# Mutating a minibinder against the TnsA endonuclease N-terminal domain

Our target is the N-terminal domain of TnsA endonuclease from Hyphomicrobiales: MNPKKNREITYESTLERDLAYILLAHPDVDDVRDQDAIGYVDDKQRKHTFDLVAHLKSGQKTAFAVKPSKRVASSGITETIDLIRAQAPKGFADDFAVRTGEHITRVRADNARLIHRARRTRCEDDIAAIAKVVATMRGAASINSLLAASINNGHGFYAVVCLIDDCVLEHVGPGRITYSSLVKPH

Our first baseline is a 66-residue minibinder: MTIKEVLKEANRKGVLTREELIEYFKEALENSELTDEVISQIRKYIKDMEENPEIAGYIVDKIILQ

The predicted pose of the binder on its target:
Amino acid sequence: MNPKKNREITYESTLERDLAYILLAHPDVDDVRDQDAIGYVDDKQRKHTFDLVAHLKSGQKTAFAVKPSKRVASSGITETIDLIRAQAPKGFADDFAVRTGEHITRVRADNARLIHRARRTRCEDDIAAIAKVVATMRGAASINSLLAASINNGHGFYAVVCLIDDCVLEHVGPGRITYSSLVKPH
Amino acid sequence: MTIKEVLKEANRKGVLTREELIEYFKEALENSELTDEVISQIRKYIKDMEENPEIAGYIVDKIILQ
Repeated sequence: MNPKKNREITYESTLERDLAYILLAHPDVDDVRDQDAIGYVDDKQRKHTFDLVAHLKSGQKTAFAVKPSKRVASSGITETIDLIRAQAPKGFADDFAVRTGEHITRVRADNARLIHRARRTRCEDDIAAIAKVVATMRGAASINSLLAASINNGHGFYAVVCLIDDCVLEHVGPGRITYSSLVKPH
Repeated sequence: MTIKEVLKEANRKGVLTREELIEYFKEALENSELTDEVISQIRKYIKDMEENPEIAGYIVDKIILQ
């Protein structure tokens, strides 16, 4: 077993897993599924299997190829997608995209995992209490400043994350969602 | 042309990196008929990406929603 090759395979599977978390945490994504291989022709008959397919709440599907940034050009993925876009039957996917570590960051994956945890622990009473404060907001405030409205003794952090997930609040900035993070009404 | 159409076209052309997106948006400002609203949004995307390398992922996710 080549340890260098094994680390690269692990990194690629980490990117794919993190992208699945990110997509499933997105408010407009209904489901994420595996995709069957699709045939296409260039100089001969070939096959390609996309890593993930997002099924949007709109009914549309986007097929994703996940590549480390340094492999995009050498893999020929952009050219492969061009051929598949031209040749694939209607209904295979409505759009195609490539995602790399530039897009699939640890911060985004961690925020997605936080959203999944908040969904599992959803408390409507805490959400309602904080939403009343949000309705009077006129700009950004720290998450910490909103927790004073929590009915359950200041454990409203997950309620604020639920409000972000519900698109009632917008997280200001691209960083990790923490108690000090700024949010504003969406 | 809408901001959604600009983003979908960037995706179809294989525009992936932050630097490629910035260059693509600058070209769109020069070569496309855009409303003032779309021009303002594109300039905001360029500024945001110049100031924060990690924001490109959030911007390209709008393509997923469309």

Every structure and outcome here is a computed view of the interface, and none is a laboratory measurement.

1. Introduced into the baseline, E54D+L65I+Q66Y produces a large loss in predicted binding. Beforehand, binder L65 rests against target H26, while E54 grazes target V107 and P174, and Q66 grazes target Q60. The mutant cannot be placed reliably on the target, and we cannot say which mutation is responsible.

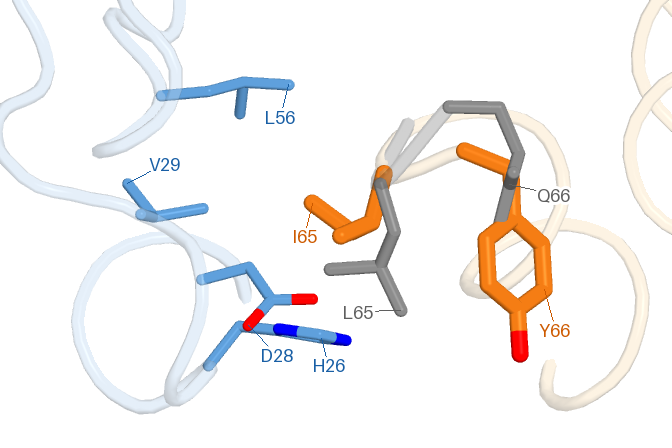
L65I+Q66Y near target H26, D28, V29 and L56, with old side chains gray, new ones orange and target residues blue. Throughout, dashed lines are the polar contacts of just the one model drawn; the discussion ignores those that don't recur across predictions.

2. The G14E+Q66A mutant is predicted to bind far worse. Both binder positions lie in loops and only brush the target, at T78 and Q60 respectively, yet no dependable binding mode remains. Perhaps the first loop needs glycine's flexibility or small size, but the contacts do not settle it.

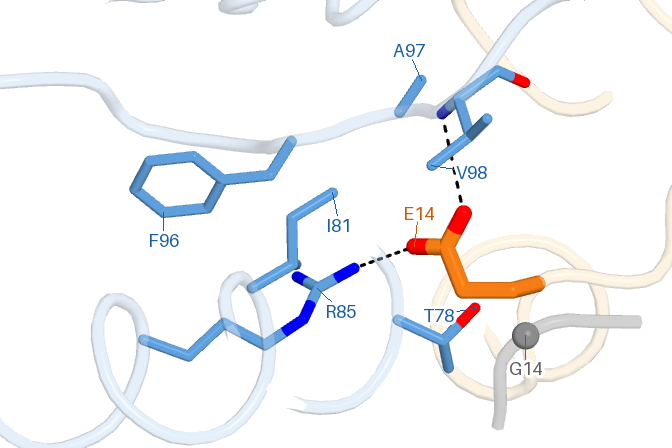
G14E among target T78, I81, R85 and F96.

3. If the binder acquires L16E+V60P, we expect a far less stable complex. Binder L16, in a loop, lies against target V72 and V98, and V60, in helix 4, meets target R99. The mutant's position is uncertain. A charge beside two valines and a proline within a helix are both plausible liabilities.

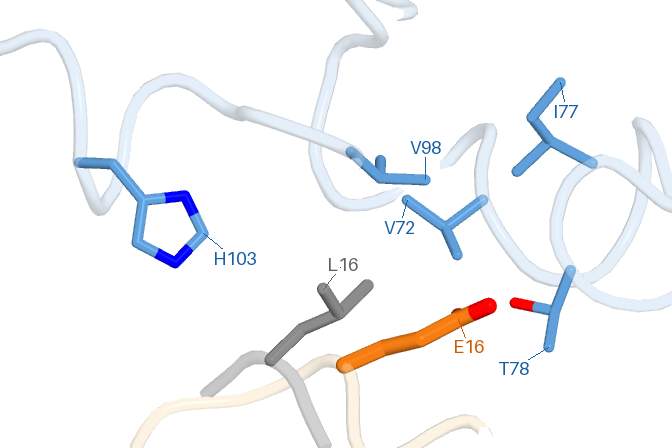
L16E overlaid on the baseline pose, near target V72, V98 and H103.

4. Adding L16F+D61E+L65I to the baseline sharply lowers predicted binding. These mutations keep each side chain's general chemistry but reshape three contacts, including the salt bridge from binder D61 to target R108. No convincing complex emerges, which suggests that length or shape matters at one or more of these positions.

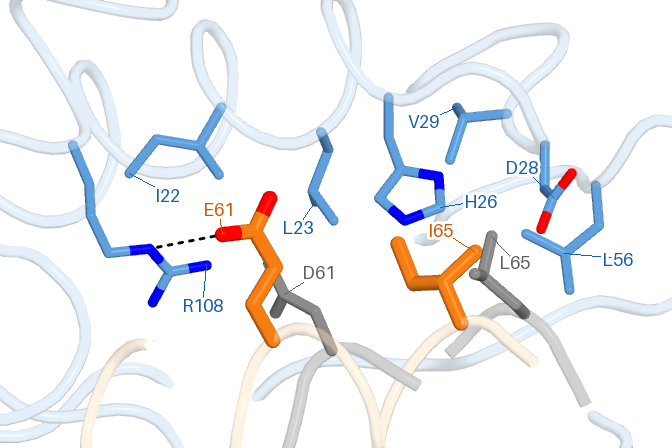
D61E+L65I with target I22, L23, H26, L56 and R108.

5. The L16T+R18P mutant binds far better, by prediction, and becomes the baseline. Binder T16 gives up leucine's packing against target V72 and V98 but keeps the backbone hydrogen bond to target H103. In helix 2, P18 leans on target E102, where arginine made a backbone hydrogen bond. Elsewhere, binder K4 gains a salt bridge to target D95 and a hydrogen bond to target Q60, and binder K8 settles against D95, while binder N11 and N52 lose their holds on target F96 and P174. Threonine and proline may help organize the entry into helix 2, though their contributions cannot be separated.

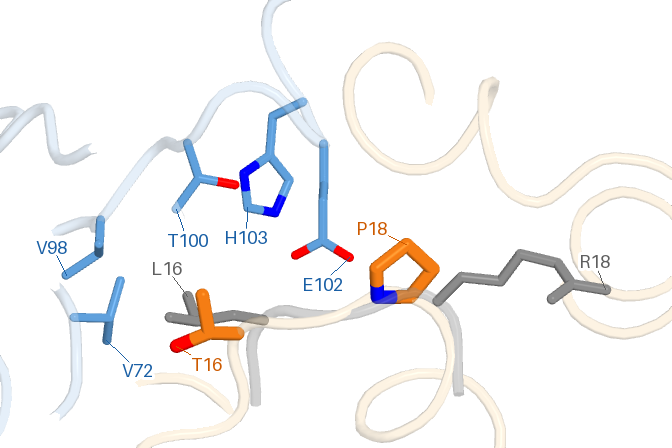
L16T+R18P beside target V72, V98, E102 and H103.

6. With G57D+V60L, the modelled complex is much less stable. In helix 4, the backbone of binder G57 hydrogen-bonds to target R108, so the helix comes close to the target here. Both replacements are larger and may crowd that approach, although the mutant has no trustworthy placement to inspect.

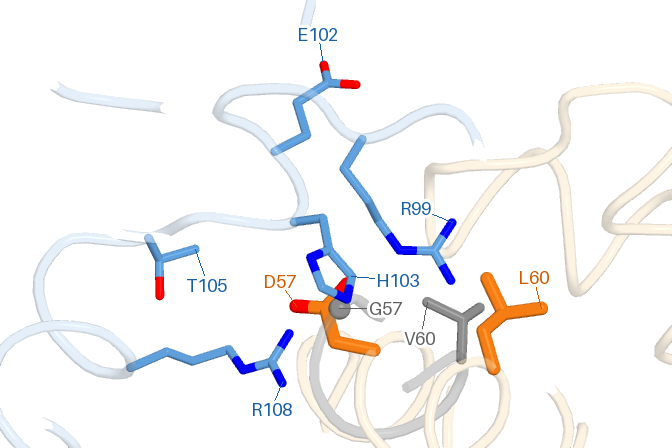
G57D+V60L with target R99, E102, H103 and R108.

7. Put into the baseline, K8G+L65I causes a large drop in predicted binding. Binder K8, in helix 1, forms a salt bridge with target D95, and L65 nestles among target H26, V29, L56 and F64. Glycine removes the charge and may loosen the helix, while isoleucine moves the branch toward the backbone. The mutant finds no clear seat on the target.

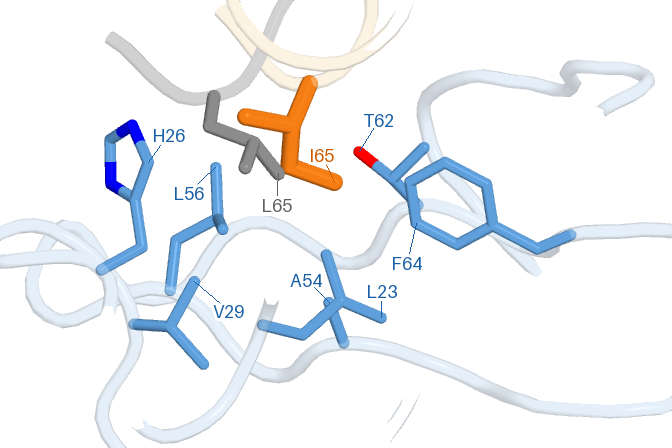
L65I superimposed on the baseline pose, among target H26, V29, L56 and F64.

8. The K4E+Y58F+D61F mutant is expected to bind much more weakly. Binder K4 pairs with target D95 and binder D61 with target R99 and R108, whereas Y58 only skims R108. The new contacts are unresolved, but reversing one charge and deleting another probably sacrifices those salt bridges.

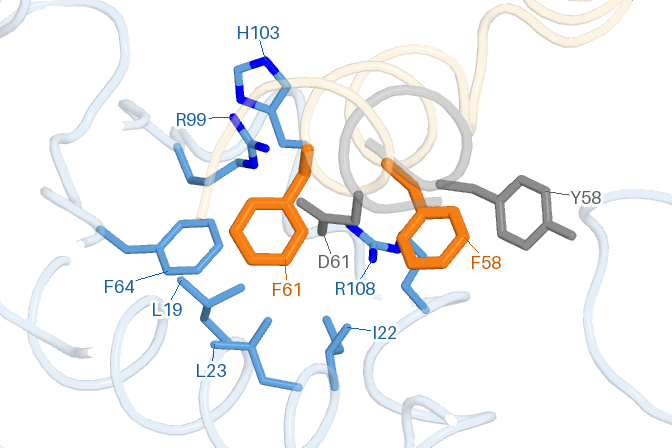
Y58F+D61F laid onto the baseline pose, near target R99, H103 and R108.

9. Assuming the binder takes on I55T+D61G, the complex is predicted to be far less stable. In helix 4, threonine offers less nonpolar surface where I55 meets target P174, and glycine has no carboxylate for target R99 and R108. Either could explain why the mutant lacks a well-defined binding mode.

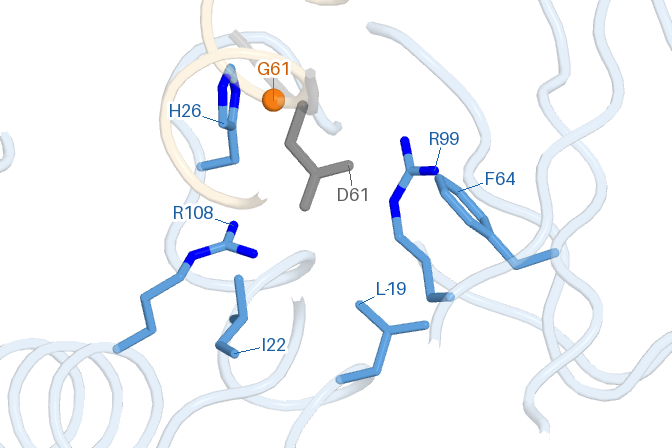
D61G overlaid on the baseline pose, with target F64, R99 and R108.

10. Introducing K4Q+K8Q+Q66L produces a large loss in computed binding. Both helix 1 lysines form salt bridges with target D95, while the binder's terminal Q66 makes only glancing contacts. The mutant cannot be positioned with confidence. Neutralizing both lysines is the likeliest cause, since glutamine can hydrogen-bond but cannot balance a charge.

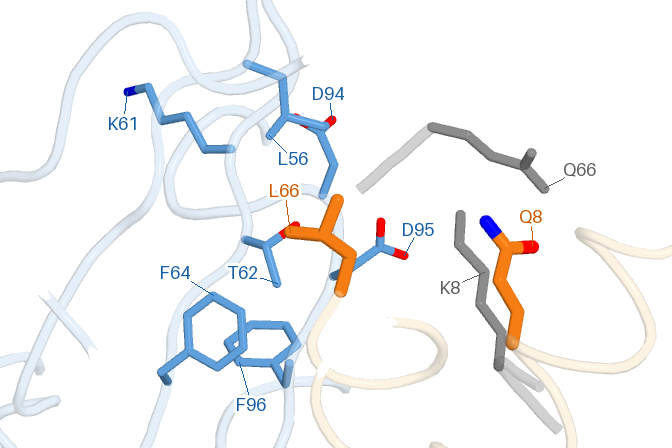
K8Q+Q66L on the baseline pose, near target L56, F64, D94 and D95.

11. The R12Q+Y58F+I64V mutant binds far worse in the prediction. Binder R12 lies along target R85, I64 meets target D95, and Y58 lightly touches target R108. Each mutation trims a side chain, so small losses may add up, but we have no reliable complex in which to check.

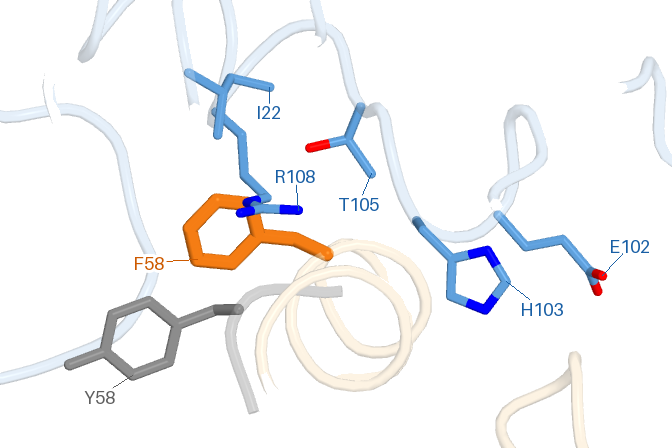
Y58F superimposed on the baseline pose, with target E102, H103 and R108.

12. Once the binder acquires I55M+A56F, the modelled complex is more stable, and we carry both mutations forward. In helix 4, M55 keeps the contact with target P174. Alanine 56 has no steady partner, but phenylalanine reaches target E102 and H103. Binder N52 and E54 also close in on P174, and binder V60 on H103. Binder T16 loses its hydrogen bond to H103 and K4 its bond to target Q60, while a like-charge approach between binder E19 and target E102 disappears. The added aromatic surface is an appealing explanation, but methionine may share the credit.

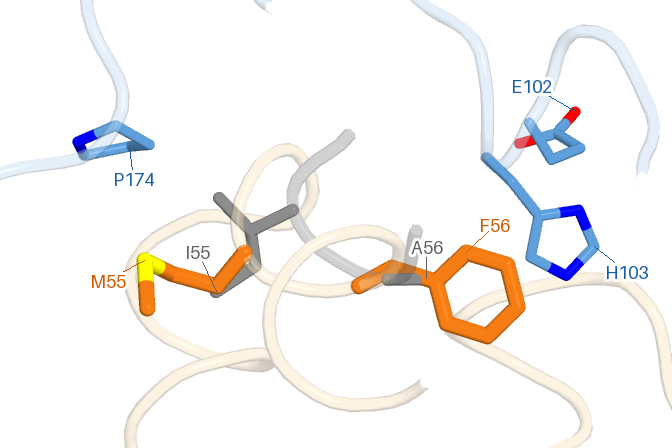
I55M+A56F against target E102, H103 and P174.

13. In this baseline, N52G+F56W+Q66M produces a steep fall in predicted binding. Glycine drops the binder loop's contact with target P174. W56 still covers target E102 and H103, and M66, like glutamine, only grazes the target. Although binder I64 gains contact with target D95, T17 comes off E102 and V60 off H103, so the bulkier ring may be displacing its neighbours.

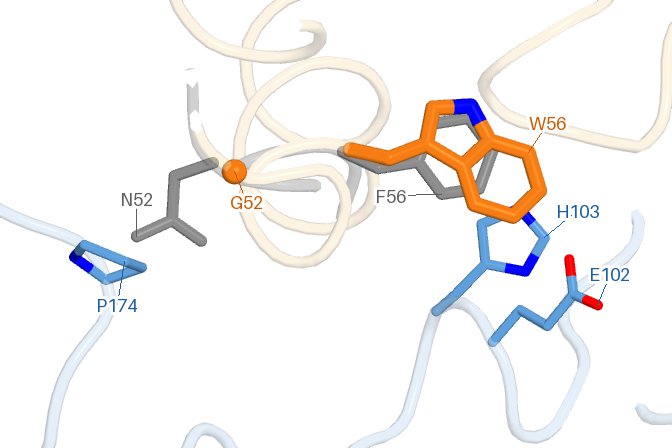
N52G+F56W beside target E102, H103 and P174.

14. The N11S+R12I+Y58W mutant is predicted to bind much worse. Binder S11 remains marginal near target T78, and I12 keeps contact with target R85 without arginine's like charge. The clearest loss is at binder position 58: tyrosine fits against target R108 and P174, whereas tryptophan only skims R108. That may outweigh any relief of repulsion.

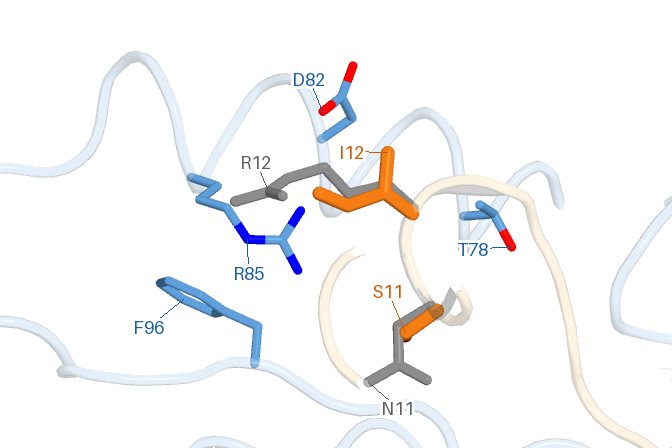
N11S+R12I with target T78, D82, R85 and F96.

15. Given K4R+L65V, we expect a far less stable complex. Arginine keeps the charge of binder K4 but not its salt bridge to target D95. Valine retains target H26 but no longer reaches target V29, L56 or F64, suggesting it is too short for this hydrophobic patch. Binder R12 also leaves target R85, while T16 picks up target V98.

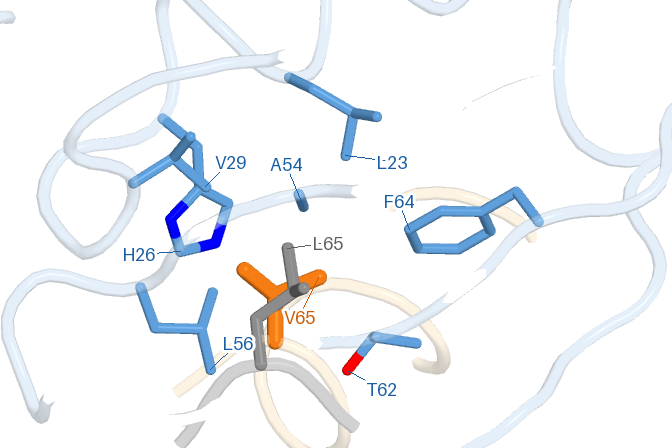
L65V among target H26, V29, L56 and F64.

16. Added to the baseline, R12Y+F56W+L65M produces a loss in predicted binding. All three new side chains keep their predecessors' packing partners, and W56 adds a hydrogen bond to the backbone of target E102. Other contacts appear too, including a hydrogen bond from binder D61 to target H103. However, binder G57 loses its bond to target R108, and V60 again leaves H103. These mixed changes do not clearly explain the loss.

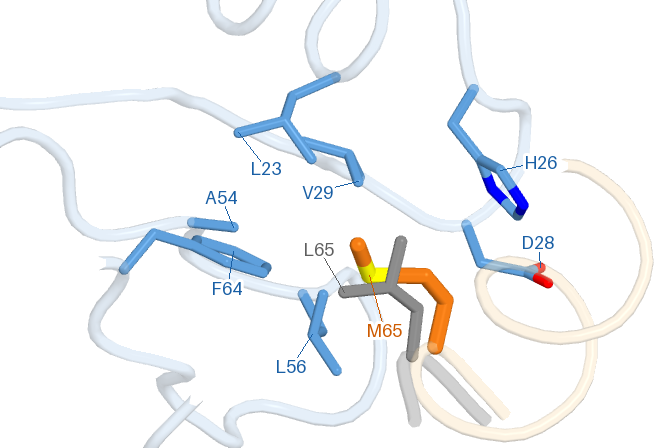
L65M with target L23, H26, V29, L56 and F64.

17. The K4Q+N11E+D48I mutant is predicted to bind better, and it replaces the baseline. In helix 1, N11 only brushes target T78 and F96, but glutamate forms a salt bridge with target R99. Q4 gives up the bridge to target D95, and position 48, in helix 3, has no steady target contact before or after. Binder Y58 loses target P174, and L65 loses target V29. The new charge pair plausibly outweighs these costs, though it is not tested alone.

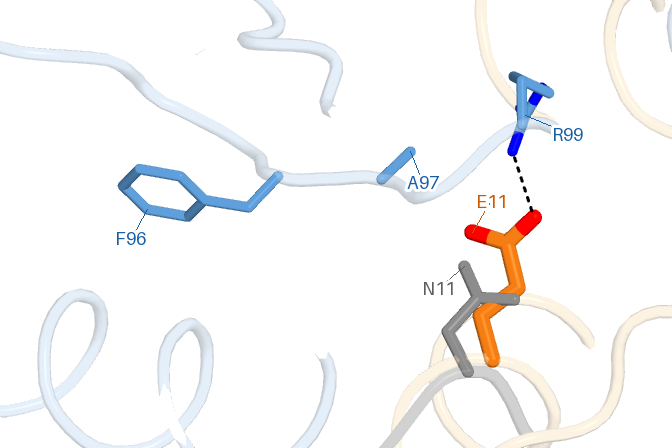
N11E near target F96, A97 and R99.

The best design overall carries K4Q+N11E+L16T+R18P+D48I+I55M+A56F. Its interface is confidently modelled, and it is predicted to bind far better than the starting design: MTIQEVLKEAERKGVTTPEELIEYFKEALENSELTDEVISQIRKYIKIMEENPEMFGYIVDKIILQ

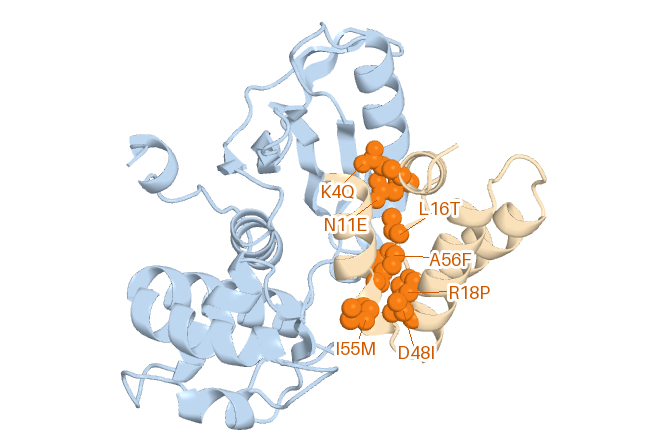
The whole final complex, with the target pale blue, the binder pale orange and side chains that differ from the start as orange spheres.

So what does this target want? Because the mutations come in groups, preferences at single positions are inferences. The predictions favor complementary charges: lysine at binder position 8 for target D95, glutamate at 11 for target R99, and aspartate at 61 for target R99 and R108. Binder K4 appears dispensable when K8 and E11 are present.

They also favor closely fitted packing along helix 4: methionine at 55 against target P174, supported by binder N52 and E54; phenylalanine at 56 against target E102 and H103; valine at 60 against H103; glycine at 57 and tyrosine at 58 beside target R108; and leucine at 65 among target H26, L56 and F64. Leading into helix 2, they favor binder T16 together with P18.

They disfavor mutants that strip the charge from binder K8 or D61, enlarge G14 or G57, put tryptophan at 56 or 58, or replace L65, even with another hydrophobic residue.